# Mutating a nanobody against a Bacteroidales thioesterase family protein

The starting design was a 112-residue nanobody (VHH), modelled against a strand and a neighbouring helix of a thioesterase family protein from a Bacteroidales bacterium.

Target: MKPSLTIDLHLEKKIKSEAKHSAMSYGSGLVDVFSTPAMVAHMEQTCNELLLEHMEETETSVGIEICVKHVKATPIGDYITCKAKITEIVKNKITFSVESYDSKGKIGEGIHKRAIINKELFLQGLKN

Starting binder: EVQLVESGGGLVQAGGSLRLSCVASGIIVEENTMAWYRQPPGNERDWVATIIGEGTSYADSVKGRFTVSRDNAKNTLYLQMNSLEPEDTATYYCWDRNNKIWGQGTLVTVSS

The two are predicted to dock like this:
């Protein structure tokens, strides 16, 4: 973990919602709207990207917790912005606040946790 | 071949402003994670700012004073530096994270 990794670091990331993001495409619903799984994926990606310049070459991060509410529907074709901010750092565990917005306002919010780990040691541990 | 060429460094009095440019070739700046780093004399490179898509992130020491931006038509990354302090004296580097390529650097000297 680099010294530049600090509380209140933030990143905003904007994407255009496309058919691949729909509830129908994920099989999580029957309407053609920006899906909860797509919102979660965008939130996790934003948090991971925030960390990229603050980790050593041998390190990566893995998601360990996601707890969010998806409170408004968004039509496919609208833009989604995720705002991520580091709220807590405890050893190798990083807590983020995450919020997602469409063109009309907030559509979701919550908390995400990631662990920064040694990439090679983690992969080796999966093999036993 | 990916190349990053910084310019706009120089000598400036404390409280002054400079705008650094990083002209890129071999990549599309808009599509990559781009950052500014600085290396004070005799020290390691320190992260200054990141731009990815429409997202920006700043080190605490420059927040509110520095702004990272880009001009997609010119394929150029910028760092607007305002309210400069002597502690901002460093060689400033453009960084393309996707290709792991540094620019040559541009020297900024802030006199008191």
């Amino acid at each position: 973990m680099k010294p530049s990794l600090t509380i209140d670091l933030h990143l905003e990331k904007k994407i255009k919602s496309e058919a691949k993001h729909s509830a129908m495409s994920y099989g999580s619903g029957l309407v053609d709207v920006f899906s909860t799984p797509a919102m979660v994926a965008h939130m996790e990606q934003t948090c991971n990207e925030l960390l990229l310049e603050h980790m050593e070459e041998t390190e990566t991060s893995v998601g360990i917790e996601i707890c969010v509410k998806h409170v408004k529907a968004t039509p496919i074709g609208d833009y989604i912005t995720c705002k991520a901010k580091i709220t807590e750092i405890v050893k190798n565990k990083i807590t983020f606040s995450v919020e997602s917005y469409d063109s009309k306002g907030k559509i979701g919010e919550g908390i995400h946790k990631r662990a920064i780990i040694n990439k090679e040691l983690f992969l080796q541990g999966l093999k036993n | 071949e990916v190349q990053l060429v910084e310019s706009g460094g120089g000598l400036v009095q404390a409280g002054g402003s400079l705008r650094l440019s990083c002209v890129a070739s071999g990549i599309i700046v808009e599509e990559n994670t781009m950052a500014w780093y600085r290396q004070p004399p005799g020290n390691e490179r320190d992260w200054v700012a990141t731009i990815i898509g429409e997202g920006t992130s700043y080190a605490d020491s420059v927040k509110g004073r520095f702004t990272v931006s880009r001009d997609n038509a010119k394929n150029t990354l910028y760092l607007q530096m305002n309210s400069l302090e002597p502690e901002d004296t460093a060689t400033y580097y453009c960084w393309d994270r996707n290709n792991k390529i540094w620019g040559q650097g541009t020297l900024v000297t802030v006199s008191s």

All structures and binding effects here were computed, not measured. Residues are numbered sequentially along each chain, not by an antibody scheme.

The binder's CDR2 lay along the strand: G55 made a backbone hydrogen bond with target E12, S57 bonded to the backbone of target H10, I52 rested on target L11 and E49, and E54 leaned on target K14. Just past the helix, target E53 took hydrogen bonds from binder Y37 and W95 and a salt bridge from binder R97. Binder W47 covered target L9, E53 and H54, while binder K100 paired with target E57.

Each mutant was built on the best design so far, called the reference. All mutations were in the binder.

## 1. I52→V

Predicted binding dropped with I52→V. The CDR2 isoleucine had packed against target L11 and E49, and the mutant could not be placed confidently. Valine is one carbon smaller and may have filled that space less well.

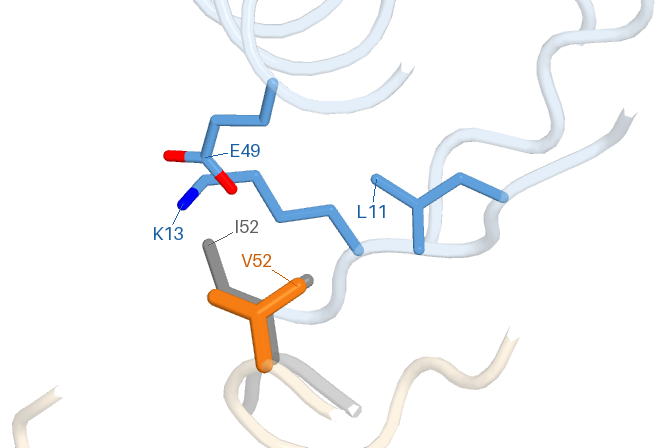
I52→V, with the old side chain gray, the new one orange and target L11, K13 and E49 blue. Dashes in these pictures mark polar contacts in a single prediction; the discussion ignores those that don't recur across predictions.

## 2. S57→A

With S57→A in place, the binder was predicted to bind worse. No dependable pose emerged, perhaps because alanine lacks the hydroxyl this CDR2 serine had offered to the backbone of target H10.

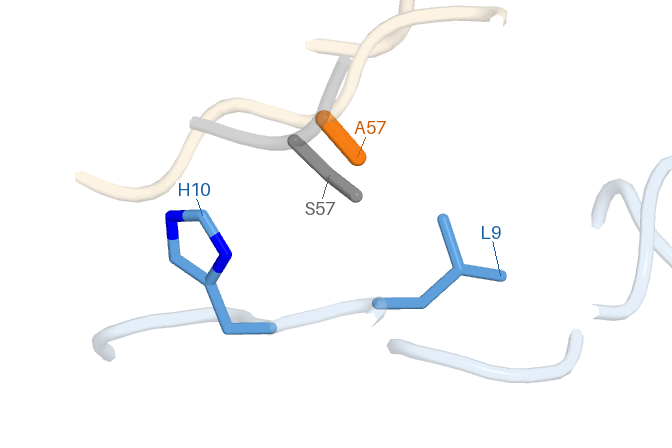
S57→A beside target L9 and H10.

## 3. E54→K

E54→K gave a weaker modelled grip than the reference. The CDR2 glutamate had lain against target K14, so a lysine could have introduced charge repulsion, though the mutant's placement was uncertain.

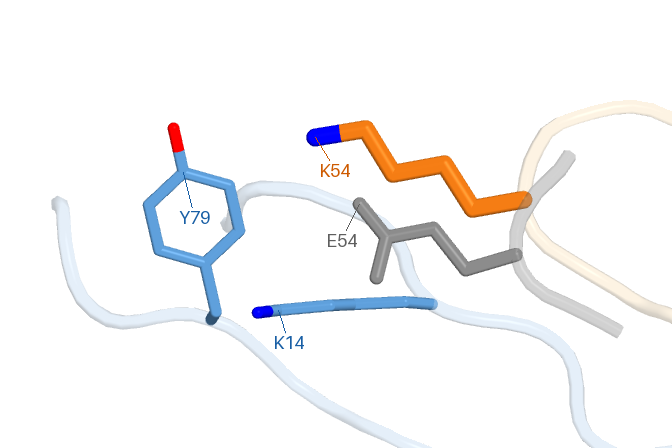
E54→K with target K14 and Y79.

## 4. T33→K, T56→L, W95→R

Together, T33→K, T56→L and W95→R yielded a looser predicted binder, with no clear pose. Binder T33 had only grazed target E53, and T56 the target strand, whereas W95 had hydrogen-bonded to target E53. Positive charge near that glutamate was apparently not enough.

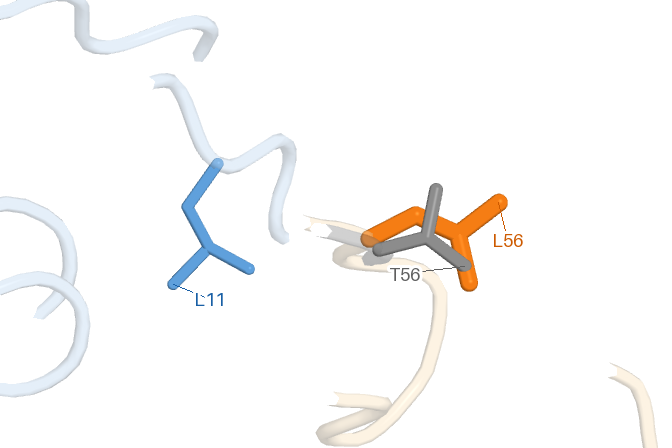
T56→L near target L11, overlaid on the reference pose.

## 5. T33→H, I52→V

Computed binding rose sharply with T33→H and I52→V, and this mutant became the reference. Where the CDR1 threonine had hardly reached the target, histidine hydrogen-bonded to target E49 and E53 and packed against them and L52. Binder V52 kept the isoleucine's partners. Binder Y37 and R97 gained packing on target E53, and binder E54 formed a salt bridge with target K14.

Since I52→V alone had hurt, the histidine was the likely source of the gain. Its ring reaches farther than threonine and can donate hydrogen bonds to carboxylates.

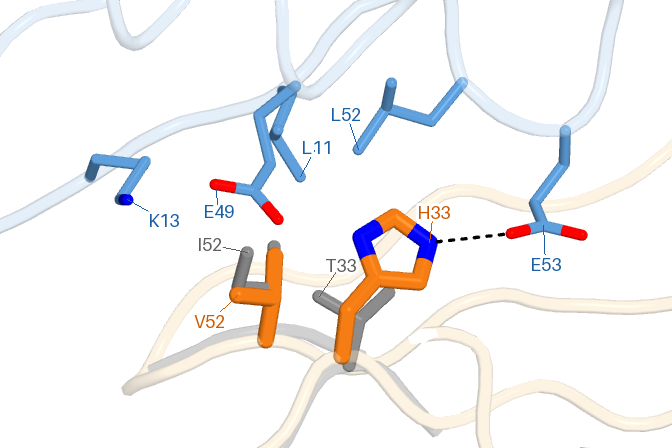
T33→H and I52→V with target L11, K13, E49, L52 and E53.

## 6. G55→P, S57→L

Carrying G55→P and S57→L, the binder was expected to bind far worse and found no convincing pose. Leucine could not reproduce the serine's bond to target H10. Proline, replacing a glycine that brushed target L11 and E12, may also have strained CDR2.

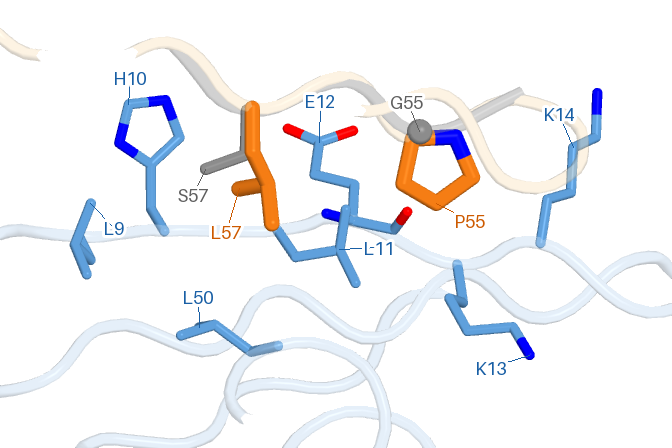
G55→P and S57→L overlaid on the reference pose, along target L9 to K14.

## 7. G55→L, Y58→F

G55→L with Y58→F greatly weakened the predicted grip. Both CDR2 residues had made only light contact, G55 with target L11 and E12 and Y58 with target L9. Leucine may have crowded the strand, but there was no reliable pose to check, and the lost tyrosine hydroxyl could also have mattered.

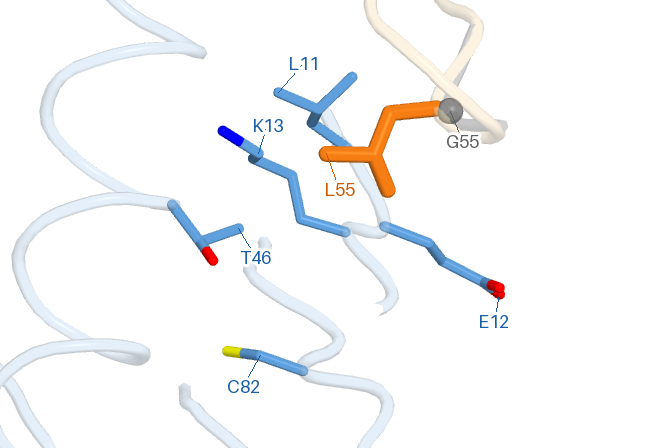
G55→L overlaid on the reference pose, near target L11, E12 and K13.

## 8. H33→V

H33→V alone produced a much looser binder in the prediction. Its placement was unresolved, but a short nonpolar side chain cannot hydrogen-bond to target E49 and E53 as histidine had. This supported H33 as an anchor.

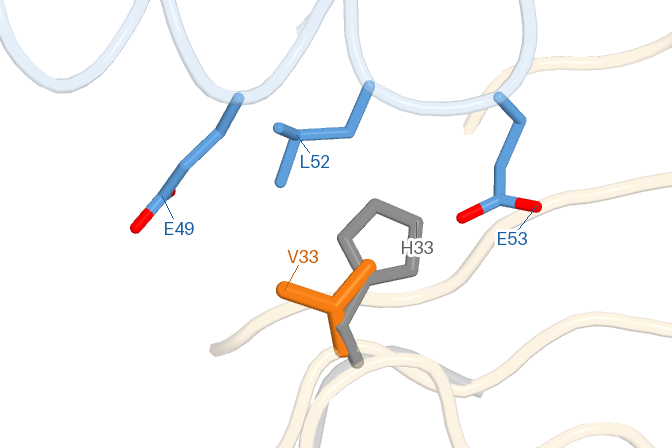
H33→V facing target E49, L52 and E53.

## 9. V29→L, E31→N, H33→V

Modelled binding fell steeply with V29→L, E31→N and H33→V. CDR1 positions 29 and 31 had no lasting target contact before or after. Binder V33 merely skimmed target L52 and E53, without the histidine's hydrogen bonds, which probably explained the loss.

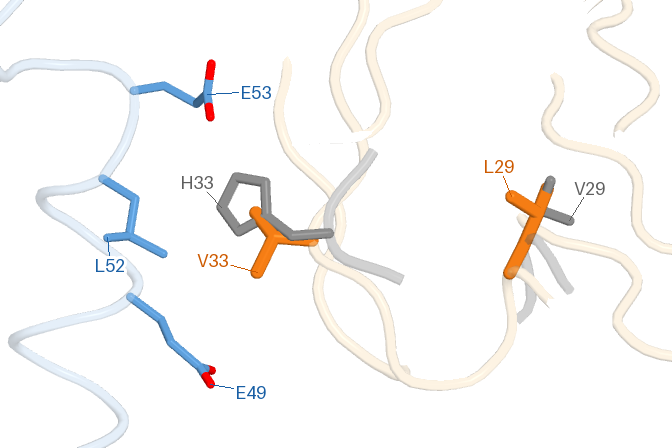
H33→V and V29→L with target E49, L52 and E53.

## 10. G55→D, S57→R

With G55→D and S57→R, the binder was predicted to fare far worse and could not be docked reliably. Both put larger, charged groups beside the target strand, plausibly crowding it and costing the serine's bond to target H10.

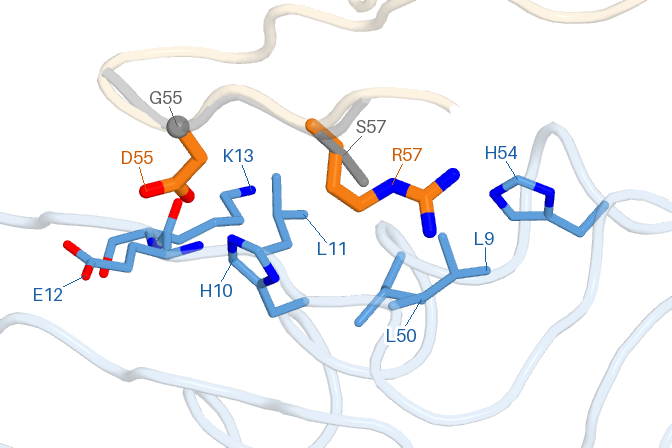
G55→D and S57→R overlaid on the reference pose, along target L9 to K13.

## 11. H33→W, R97→N

H33→W plus R97→N left a far weaker computed grip and an uncertain pose. In CDR3, R97 had bonded to the backbone of target L52, packed on L52 and E53, and formed a salt bridge with the latter. Asparagine lacks that reach and charge, while tryptophan may have been too bulky for the histidine's site.

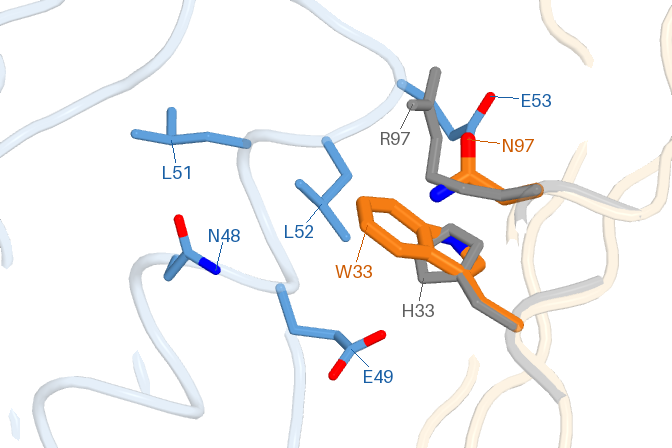
H33→W and R97→N overlaid on the reference pose, near target E49, L52 and E53.

## 12. V52→Y, W95→H

V52→Y and W95→H yielded a much looser predicted binder with no settled position. Tyrosine may have overfilled the valine's space against target L11 and E49, and the smaller histidine may have missed the tryptophan's bond to target E53.

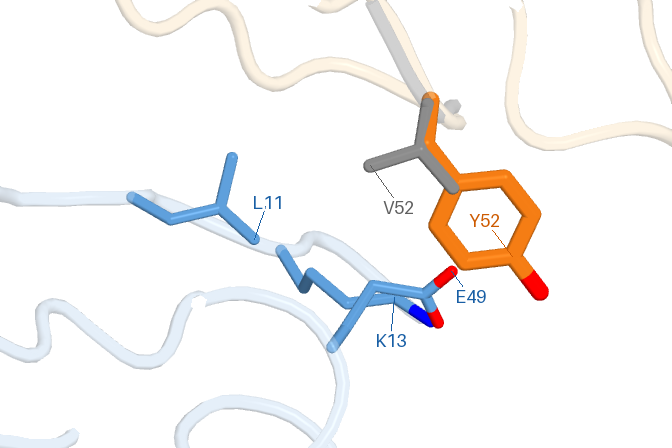
V52→Y overlaid on the reference pose, beside target L11, K13 and E49.

## 13. G55→W, W95→K

Expected binding dropped heavily with G55→W and W95→K. The largest side chain replaced a glycine close to target L11 and E12, and a flexible lysine replaced the rigid ring bonded to target E53. Either could have been responsible, and no trustworthy pose separated them.

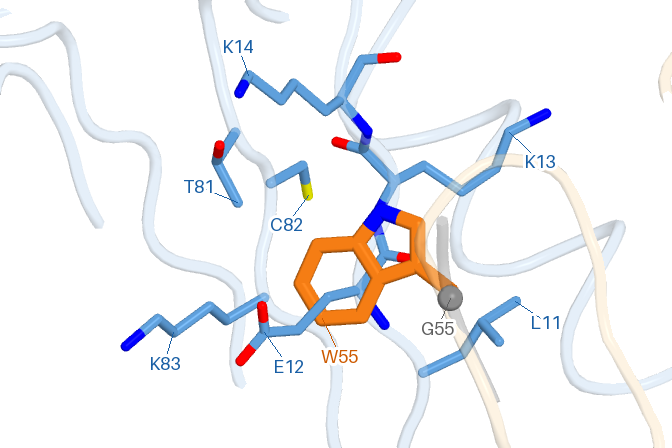
G55→W overlaid on the reference pose, near target L11 to K14 and T81 to K83.

## 14. E30→K, G53→D, G55→S

With E30→K, G53→D and G55→S, the binder was predicted to bind better, and all three were carried forward. In CDR2, D53 hydrogen-bonded to the backbone of target K14, where glycine had made no stable contact. Binder S55 packed against target L11 and E12 and bonded to the E12 backbone. Position 30 stayed off the interface.

Binder T56 also gained a backbone bond to target H10, although binder H33, A35 and V52 lost packing on target L52, E53 and E49, respectively. Better hydrogen bonding along the strand probably outweighed those losses, but no mutation was tested alone.

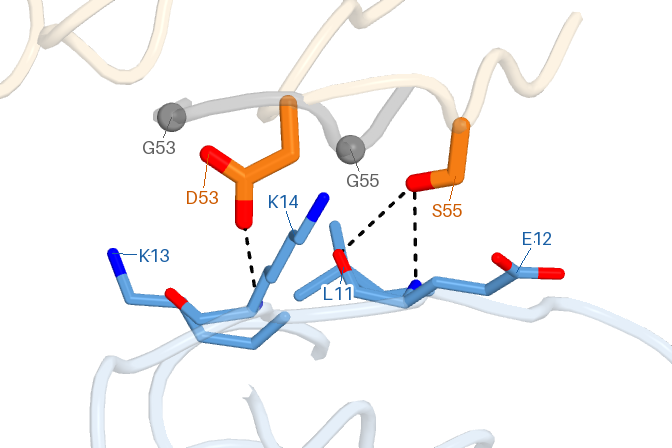
G53→D and G55→S along target L11 to K14.

## 15. H33→S, T50→N

H33→S with T50→N gripped much less firmly than the new reference in the prediction, and its pose was doubtful. Serine was probably too short to span target E49 and E53 like histidine. Binder T50 had only brushed target E53, and its mutation's share was unclear.

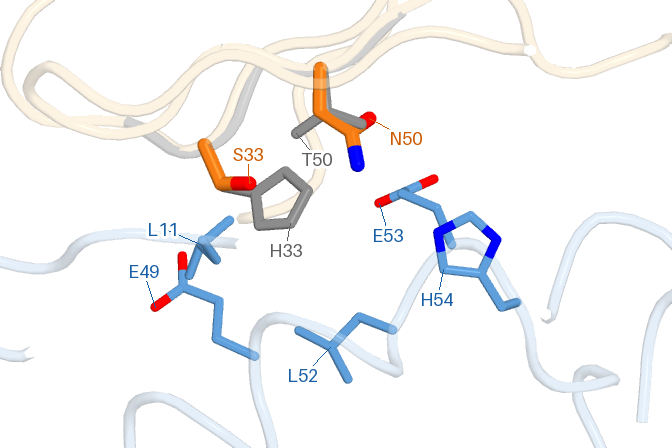
H33→S and T50→N overlaid on the reference pose, near target E49, L52 and E53.

## 16. D53→Q, S55→G, R97→L

D53→Q, S55→G and R97→L made a far looser modelled binder without a credible pose. They replaced the residues bonded to the target backbone at K14, E12 and L52, and leucine could not keep the salt bridge to target E53. Both parts of the interface probably suffered.

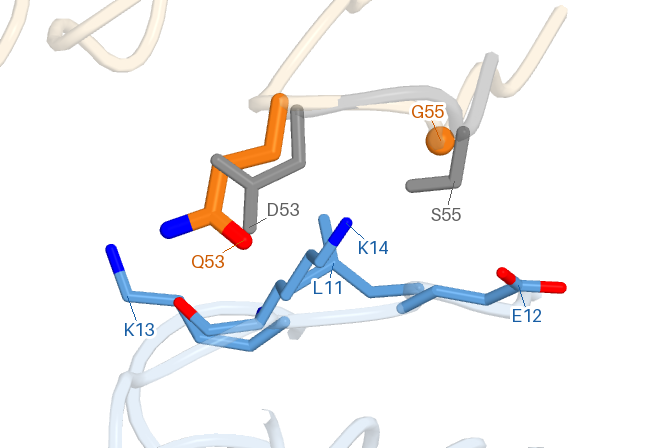
D53→Q and S55→G overlaid on the reference pose, along target L11 to K14.

## 17. T50→Y, V52→T, D53→Y

Predicted binding plunged with T50→Y, V52→T and D53→Y, leaving the placement unclear. Threonine brought a hydroxyl to the valine's hydrophobic contact with target L11. The tyrosines may have crowded target E53 and disrupted the aspartate's bond to target K14.

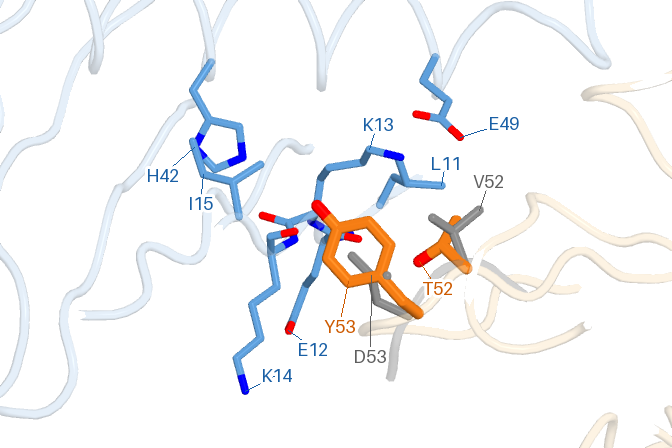
V52→T and D53→Y overlaid on the reference pose, near target L11 to I15 and E49.

## 18. T56→V

With T56→V, the binder was expected to bind better, and it became the reference. This CDR2 position kept its backbone bond to target H10, while binder S55 lost packing on target L11, so the contacts did not explain the gain. Valine's preference for an extended backbone might have helped.

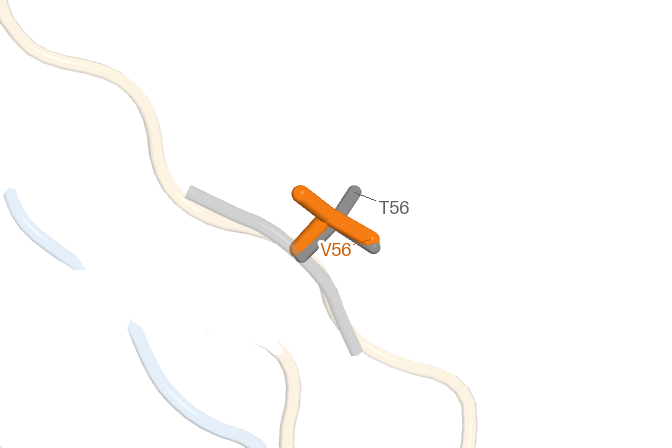
T56→V, with no target residue close enough to draw.

## 19. V52→M

V52→M gave a much weaker computed grip than the reference. Methionine kept the valine's packing on target L11 and added target E49, so the contacts alone did not account for the loss. A long, flexible chain may have fitted less well than a compact, branched one.

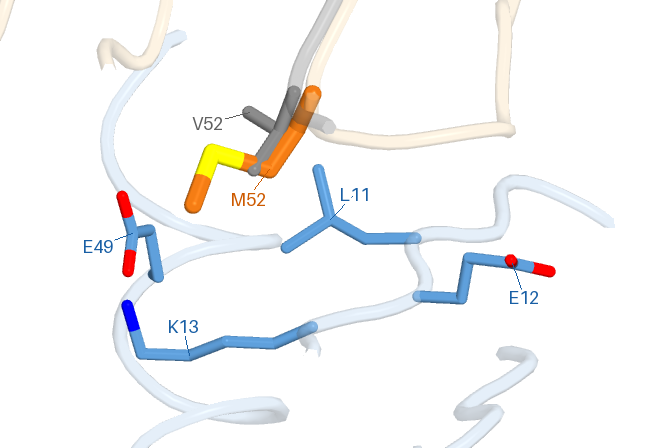
V52→M with target L11, E12, K13 and E49.

## What this target wants from a binder

The best design was mutant 18, predicted to bind far better than the start and modelled with a confident interface. It carried E30→K, T33→H, I52→V, G53→D, G55→S and T56→V.

Final binder: EVQLVESGGGLVQAGGSLRLSCVASGIIVKENHMAWYRQPPGNERDWVATIVDESVSYADSVKGRFTVSRDNAKNTLYLQMNSLEPEDTATYYCWDRNNKIWGQGTLVTVSS

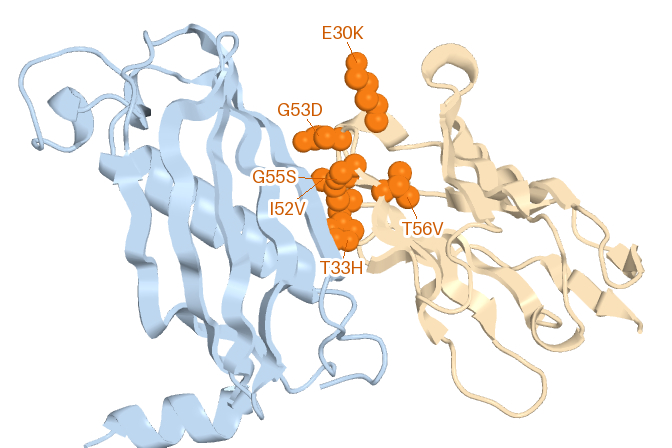
The final complex, with the target pale blue, the binder pale orange and side chains that differ from the start as orange spheres.

Around target E49 and E53, the predictions favored hydrogen-bond donors. Binder H33 had the clearest support, bridging both glutamates while Y37, W95 and R97 converged on target E53. W95 and R97 were only replaced in combinations, and neither Y37 nor the packing residue W47 was varied, so their roles rested mainly on modelled contacts.

Along the target strand, the predictions favored short polar side chains that bond to exposed backbone, namely binder D53, S55 and S57. They also favored valine at binder position 56 and a branched hydrophobic residue at 52, against target L11.

The changes to avoid, by these predictions, were replacing binder H33, removing the S57 hydroxyl, or placing lysine at 54 or methionine at 52. Proline, aspartate or bulky residues at 55 also looked unfavorable, though each appeared only alongside another mutation.